# Shaping a nanobody against a Fic-like domain, swap by swap

The target is the Filamentation induced by cAMP protein Fic-like C-terminal domain-containing protein from Bacillota.

Target sequence: MGEDENNKGAINESVQKLLNVMGNESLPLIEIMRRLNLSHKPTFRKNYLLPALNLQLIEMTIPDKPNSRNQKYRKRT

Starting nanobody, numbered sequentially rather than by an antibody scheme: EVQLVESGGGLVQPGGSLRLSCAASGFSLKYYIMSWVRQAPGKGLEWVSYIFLNGLYINYADSVKGRFTISRDNSKNTLYLQMNSLRAEDTASYYCARGEVGEEEFDVWGQGTLVTVSS

A model of the two together, with the target as the first chain:
């Protein structure tokens, strides 16, 4: 499971890596993938992006159109 | 195989209500952007509503806001559209569609279900 004991279960290593490469920037999906050295969108969505969104650790900048080509993501404060 | 099947369309009077269902098979709804899109006779496609991340994100087209409610039942892997206060302009074929974050196009579509609002 994870090594953390927080009440949301463990943040997996993939989500932590995602948070680290994002810093305090708003980034498009492709740039986040580039920083993670990932080229496989399905793996990125399943193991990185969707878990981070579902845990509310990051948020969409255009939430009213989640599949927008102008979509970016940022850490929640 | 990945499949979406809509049901629940029919003839209804103005002011009436109708509930559409979209049964998904071959994938879990909870990982995708699930949308309702409609097409009035002789017109183009019009996006109606989406639900994402178990309802953390939901939105509606202005034309249906306050009258339509999107929802889902993960245990039945089924998407719903509750349509209230129906008007003649809501007459259309209603499609459910599957999308992914970061992809503009929907990659799986149902066959559609016809809603006719007429007195």
């Amino acid at each position: 499971m994870g090594e953390d004991e927080n009440n949301k279960g463990a943040i997996n290593e993939s989500v932590q890596k995602l948070l680290n490469v994002m810093g305090n920037e708003s980034l498009p999906l492709i740039e986040i993938m580039r920083r993670l050295n990932l080229s496989h969108k399905p793996t990125f969505r399943k193991n990185y992006l969707l878990p981070a969104l579902n845990l509310q650790l990051i948020e969409m900048t255009i939430p009213d159109k989640p599949n927008s080509r102008n979509q970016k993501y940022r850490k929640r404060t | 195989e990945v499949q979406l099947v809509e049901s629940g369309g029919g003839l209804v009077q103005p002011g009436g209500s109708l509930r559409l269902s979209c049964a998904a098979s071959g994938f879990s709804l909870k990982y995708y952007i699930m949308s309702w899109v409609r097409q009035a006779p002789g017109k183009g496609l019009e996006w109606v509503s989406y639900i994402f991340l178990n309802g953390l994100y939901i939105n509606y087209a202005d034309s249906v806001k306050g009258r339509f409610t999107i929802s889902r039942d993960n245990s039945k892997n089924t998407l719903y559209l509750q349509m209230n206060s129906l008007r003649a302009e809501d007459t259309a074929s209603y499609y459910c569609a599957r999308g992914e974050v970061g992809e503009e196009e929907f990659d799986v579509w149902g066959q559609g279900t016809l809603v006719t609002v007429s007195s």

Every structure and binding change described here is a computed prediction, not a measurement.

## Trial 1: F52N

Q: The binder's Phe52, in CDR2, rests against target Leu50, Leu53 and Met60. What does F52N do to complex formation?

A: Complex formation is predicted to be strongly disfavoured. Asn52 cannot be placed reliably, so its contacts are unknown. A small polar amide is probably a poor match for this greasy patch. The starting nanobody remains the working design.

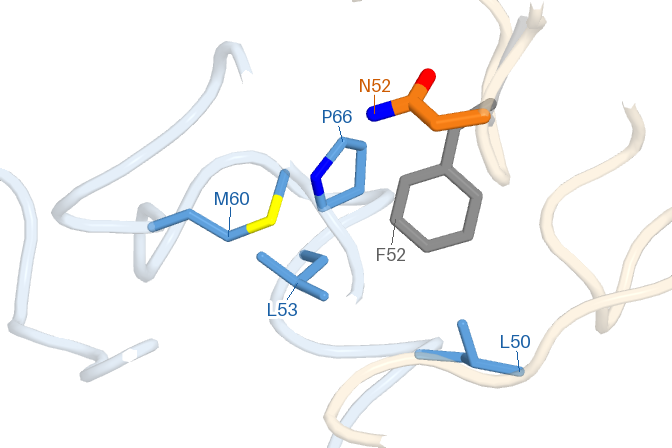
F52N beside target Leu50, Leu53 and Met60, with the old side chain gray, the new one orange and target residues blue. The close-ups each come from a single predicted structure, whose polar contacts are dashed; the text goes by what most predictions agree on, which may be fewer bonds.

## Trial 2: Y50K

Q: The binder's Tyr50, also in CDR2, hydrogen-bonds to the backbone of target Pro63 and lies against Asp64 and Pro66. Does Y50K retain, exceed or fall short of the working design's binding?

A: It is predicted to fall short, so Tyr50 stays. No trustworthy structure emerges for Lys50, but a flexible, charged chain plausibly cannot replace the ring's flat packing surface.

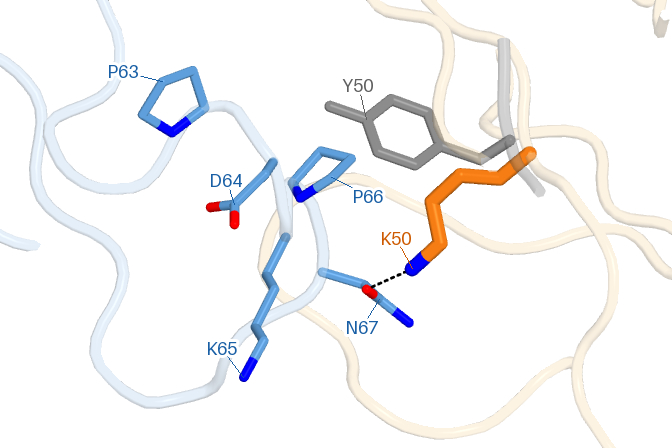
Y50K beside the target loop from Pro63 to Asn67.

## Trial 3: Y57I

Q: Further along the binder's CDR2, Tyr57 touches target Met60 and Pro63. Is Y57I a good or bad idea for binding?

A: A bad one: predicted affinity drops, and Tyr57 is kept. Ile57 still meets Met60 but loses Pro63, suggesting that the shorter, branched side chain covers too little of this surface.

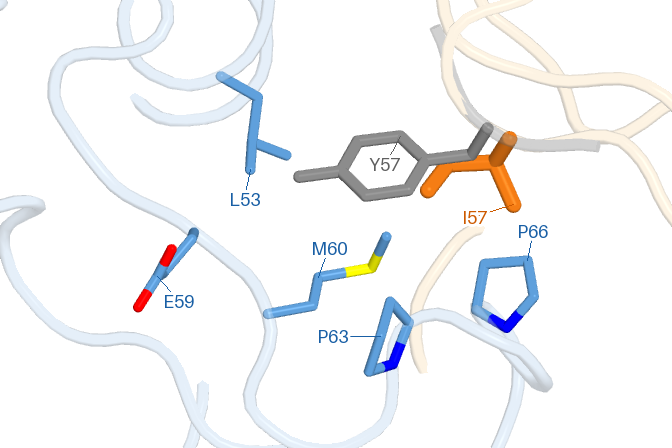
Y57I with target Leu53, Met60 and Pro63.

## Trial 4: V101L

Q: In the binder's CDR3, Val101 nestles against target Arg45, Leu49 and Tyr73, and its backbone hydrogen-bonds to Arg45. After V101L, does the nanobody bind more or less avidly?

A: More avidly, by prediction, and V101L joins the working design. Leu101 keeps the backbone bond and the Leu49 contact, trading packing against Arg45 and Tyr73 for target Pro66. The backbone of binder Glu103 also gains a hydrogen bond to target Asn67. The longer side chain may bridge the target's helix and loop more comfortably.

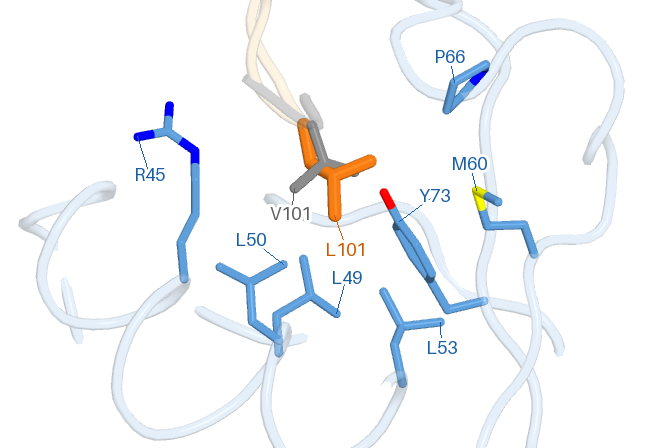
V101L among target Arg45, Leu49, Pro66 and Tyr73.

## Trial 5: E104D

Q: The binder's Glu104, in CDR3, leans on target Arg69 and forms a salt bridge with it, while its backbone hydrogen-bonds to target Asn67. Which way does E104D move binding?

A: Downward: predicted binding deteriorates, and Glu104 stays. Asp104 keeps those interactions and adds hydrogen bonds to the backbones of Asn67 and Arg69. Binder Glu103 also gains a bond to the Asn67 backbone. The contacts do not explain the decline.

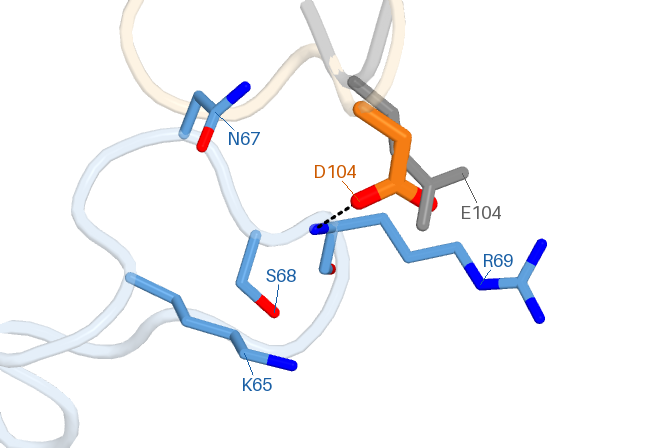
E104D near target Asn67, Ser68 and Arg69.

## Trial 6: Y50R

Q: Binder Tyr50 still bonds to the backbone of target Pro63 and covers Asp64 and Pro66. Is Y50R worth pursuing?

A: No, it is predicted to bind far worse and is set aside. Arg50 keeps Pro66 but bonds to the backbone of Asp64 instead, forming no salt bridge. CDR3 contacts shift too, including a new one between binder Leu101 and target Leu50. Despite its nearby negative charge, this loop seems to prefer an aromatic ring to a cation.

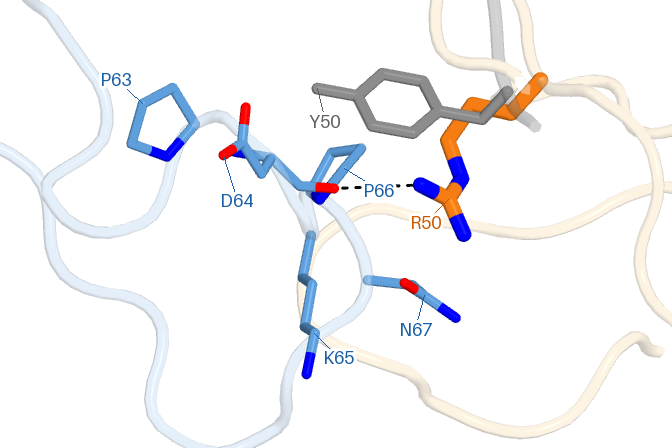
Y50R with target Pro63, Asp64 and Pro66.

## Trial 7: Y31W

Q: The binder's Tyr31, in CDR1, only grazes target Leu50. How does Y31W affect complex formation?

A: Complex formation is predicted to be favoured, and Y31W is carried forward with V101L. Trp31 settles against Leu50. The larger indole ring probably reaches a hydrophobic spot on the helix that tyrosine leaves mostly uncovered.

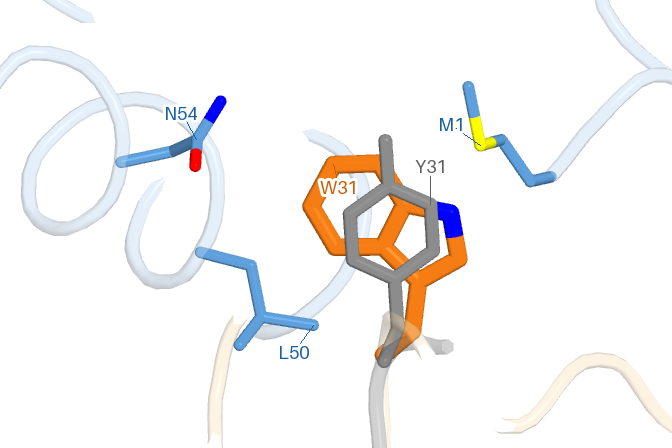
Y31W near target Leu50 and Asn54.

## Trial 8: E104W

Q: Binder Glu104 pairs its charge with target Arg69, packs against it, and bonds through its backbone to target Asn67. Does E104W match, beat or trail the working design?

A: It trails in predicted binding and is dropped. Trp104 lies against Arg69, but the salt bridge and hydrogen bond are gone. Packing alone apparently cannot make up for them.

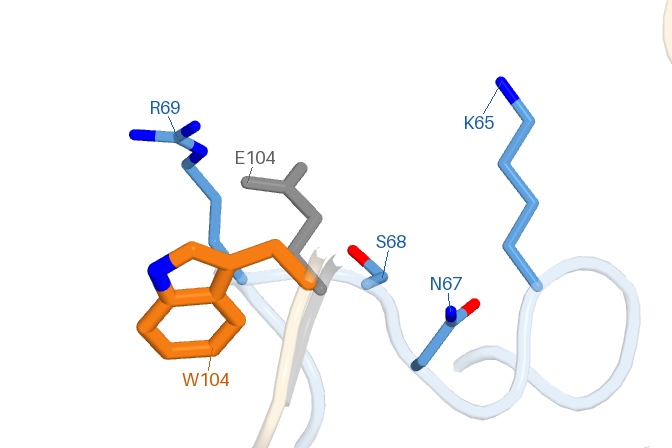
E104W beside target Asn67 and Arg69.

## Trial 9: L56E

Q: The binder's Leu56, in CDR2, sits against target Asn54 and Gln56. Good idea or bad idea to try L56E?

A: Bad idea; modelled binding drops, so Leu56 remains. Glu56 touches Gln56 and hydrogen-bonds to it but loses Asn54. Binder Gly102 also loses its backbone bond to target Lys41. The new bond may not repay the cost of drawing a charged group out of water.

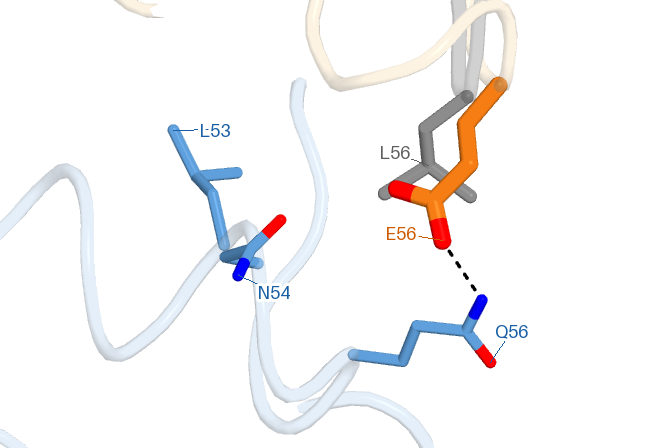
L56E with target Leu53, Asn54 and Gln56.

## Trial 10: Y57I

Q: With Y31W+V101L in place, binder Tyr57 rests on target Met60 alone. Does Y57I make this version bind more or less avidly?

A: Much less avidly, the prediction says, and Tyr57 stays. Ile57 still touches Met60, but binder Leu56 loses its packing against target Gln56, and binder Asn59 loses its hydrogen bond to target Asp64. The tyrosine may help hold its CDR2 neighbours in position.

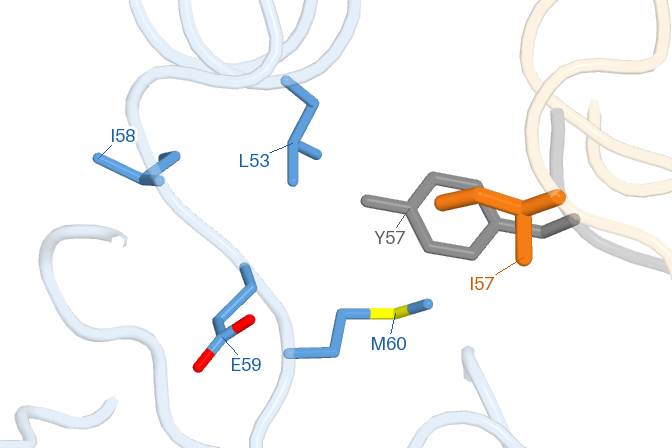
Y57I near target Leu53, Ile58 and Met60.

## Trial 11: F52L

Q: In the working design, binder Phe52 now packs against just Leu50 of the target. In which direction does F52L shift binding?

A: Upward: predicted binding improves, and F52L enters the working design. Leu52 itself only brushes Leu50, but binder Leu101 now packs against that residue. A smaller side chain may make room for CDR3 while preserving the hydrophobic character that asparagine lacks.

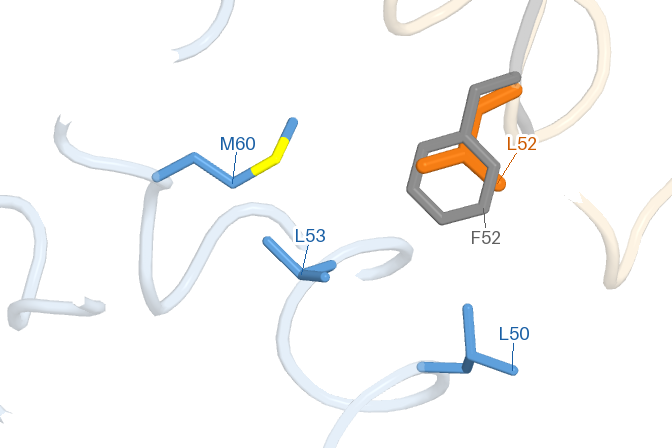
F52L beside target Leu50, Leu53 and Met60.

## Trial 12: Y50G

Q: Binder Tyr50 lies on target Pro66 and hydrogen-bonds to the Pro63 backbone. Is Y50G worth taking further?

A: No, it is expected to bind worse, so Tyr50 is retained. Gly50 makes no lasting contact with the target. Binder Asn59, Gly102 and Glu103 find new bonds to the target's backbone, while other contacts lapse, including binder Tyr57 against target Leu53. These adjustments probably cannot compensate for the missing ring.

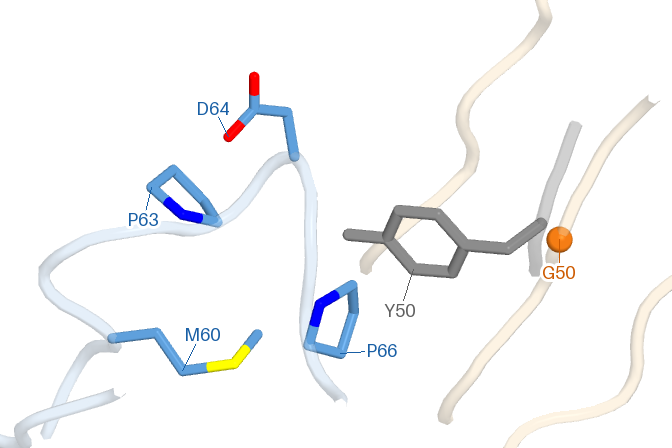
Y50G with target Met60, Pro63, Asp64 and Pro66.

## Trial 13: I33N

Q: The binder's Ile33, in CDR1, presses against target Pro66 and Asn67. What happens to complex formation with I33N?

A: It is predicted to be strongly disfavoured, and Ile33 stays. Asn33 keeps Pro66 and hydrogen-bonds to Asn67, and binder Tyr50 gains packing against target Pro63. However, binder Leu101 loses target Leu50, and binder Gly102 loses target Lys41. Isoleucine's nonpolar bulk may help seat CDR3 in a way the amide cannot.

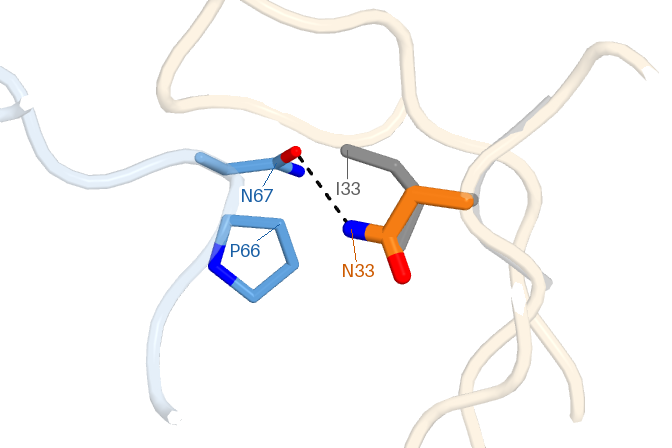
I33N beside target Pro66 and Asn67.

## Trial 14: Y57T

Q: Binder Tyr57 now spans target Leu53 and Met60. Does Y57T retain, exceed or fall short of the working design's binding?

A: It falls far short in the prediction and is not kept. Thr57 loses Leu53 and scarcely reaches Met60, and the bond from binder Gly102 to target Lys41 disappears. As with isoleucine, a short, branched side chain seems unable to stand in for the ring.

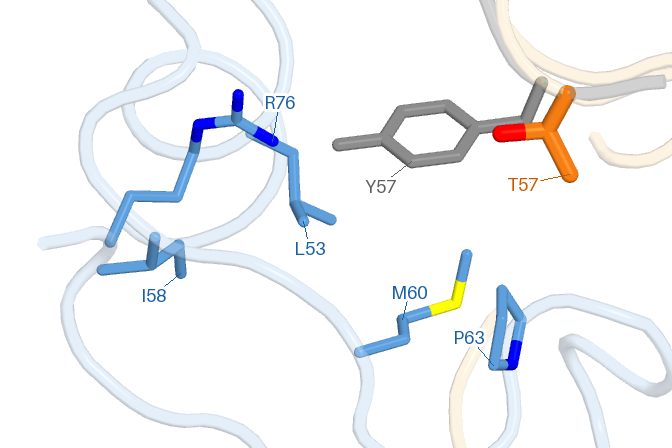
Y57T among target Leu53, Ile58, Met60 and Pro63.

## Trial 15: Y50N

Q: Binder Tyr50 offers packing to target Pro66 and a hydrogen bond to the Pro63 backbone. Is Y50N a good or bad idea?

A: Bad, as computed affinity drops, and the working design is unchanged. Asn50 touches Pro66 but loses the Pro63 bond. Binder Asn59 switches from target Asp64 to Pro63, binder Trp31 picks up target Lys46, and CDR3's backbone bonds reshuffle. Asparagine is probably too short to do both of tyrosine's jobs.

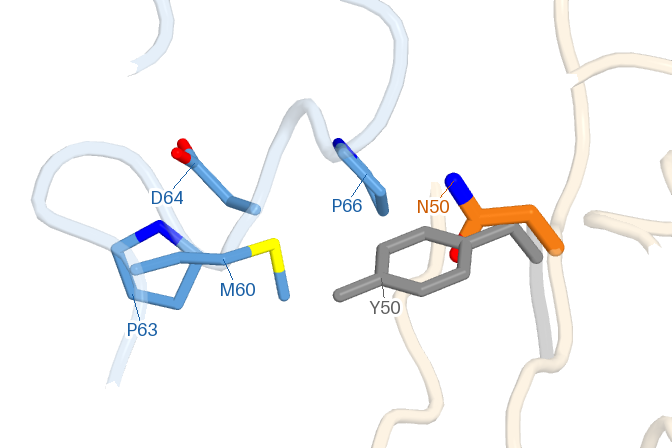
Y50N near target Pro63, Asp64 and Pro66.

## Trial 16: N59R

Q: The binder's Asn59, in CDR2, touches target Asp64 and hydrogen-bonds to it. After N59R, is binding more or less avid?

A: Apparently neither; predicted binding is about the same, and Asn59 stays. Arg59 forms a salt bridge with Asp64 and lies against both it and target Pro63. Competition from water and the cost of ordering a long side chain may cancel the benefit.

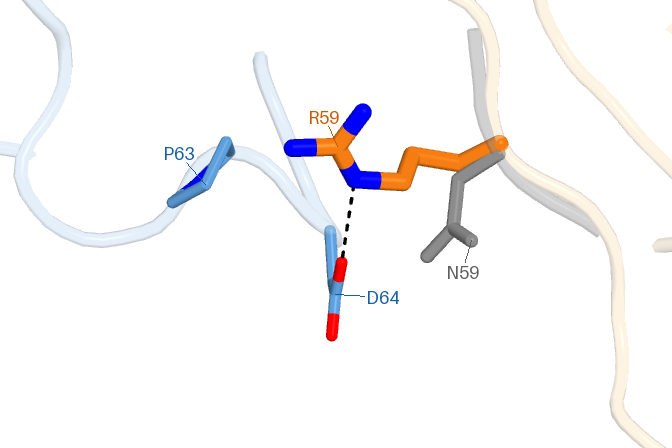
N59R with target Pro63 and Asp64.

## Trial 17: E103W

Q: The binder's Glu103, in CDR3, forms salt bridges with target Lys41 and Arg45, and its backbone bonds to target Asn67. Which way does binding go with E103W?

A: Steeply downward in the prediction, so Glu103 is kept. Trp103 merely rests against Lys41. The salt bridges and the Asn67 bond vanish, as does binder Gly102's bond to Lys41. This positively charged patch very likely needs an acidic partner.

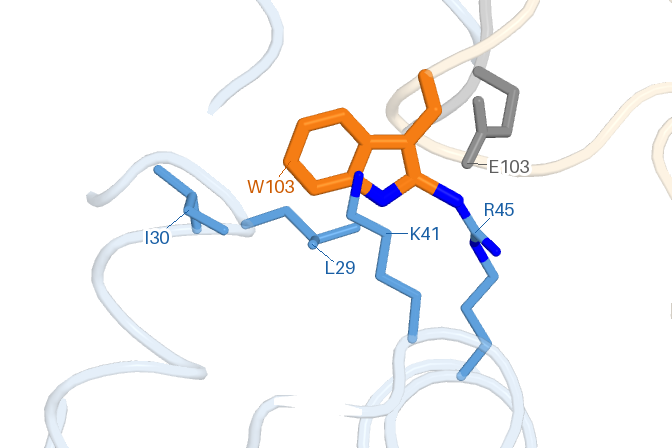
E103W near target Leu29, Lys41 and Arg45.

## What this target wants from a binder

The best design overall is Y31W+F52L+V101L. It is predicted to bind far better than the starting nanobody, and its interface is modelled with confidence.

Final sequence: EVQLVESGGGLVQPGGSLRLSCAASGFSLKWYIMSWVRQAPGKGLEWVSYILLNGLYINYADSVKGRFTISRDNSKNTLYLQMNSLRAEDTASYYCARGELGEEEFDVWGQGTLVTVSS

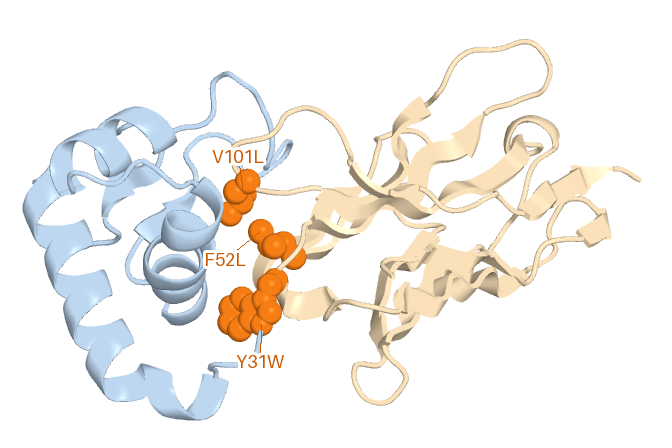
The final complex, with the target pale blue, the binder pale orange and the side chains that differ from the start as orange spheres.

The predictions favour well-fitted hydrophobic side chains around target Leu49 and Leu50. On the binder, that means a larger ring at Trp31, a longer reach at Leu101, and a smaller but still nonpolar Leu52. Next door, they favour binder Tyr57 over target Leu53 and Met60, binder Tyr50 and Ile33 against the target loop around Pro66, and a nonpolar binder Leu56 beside target Asn54 and Gln56.

For the target's Lys41, Arg45 and Arg69, the predictions favour an acidic CDR3, with glutamate at binder positions 103 and 104. Even aspartate falls short at 104. Binder Glu100 also pairs with target Arg45, and binder Leu53 lies along the target helix, though neither is tested by a swap. Binder position 59 accepts asparagine or arginine.

The predictions argue against replacing the binder's tyrosines at 50 and 57, putting polar groups at 33, 52 or 56, or trading the glutamates at 103 and 104 for aromatic bulk. A new hydrogen bond or salt bridge is not enough to justify a swap, since several variants gain one with no rise in predicted binding.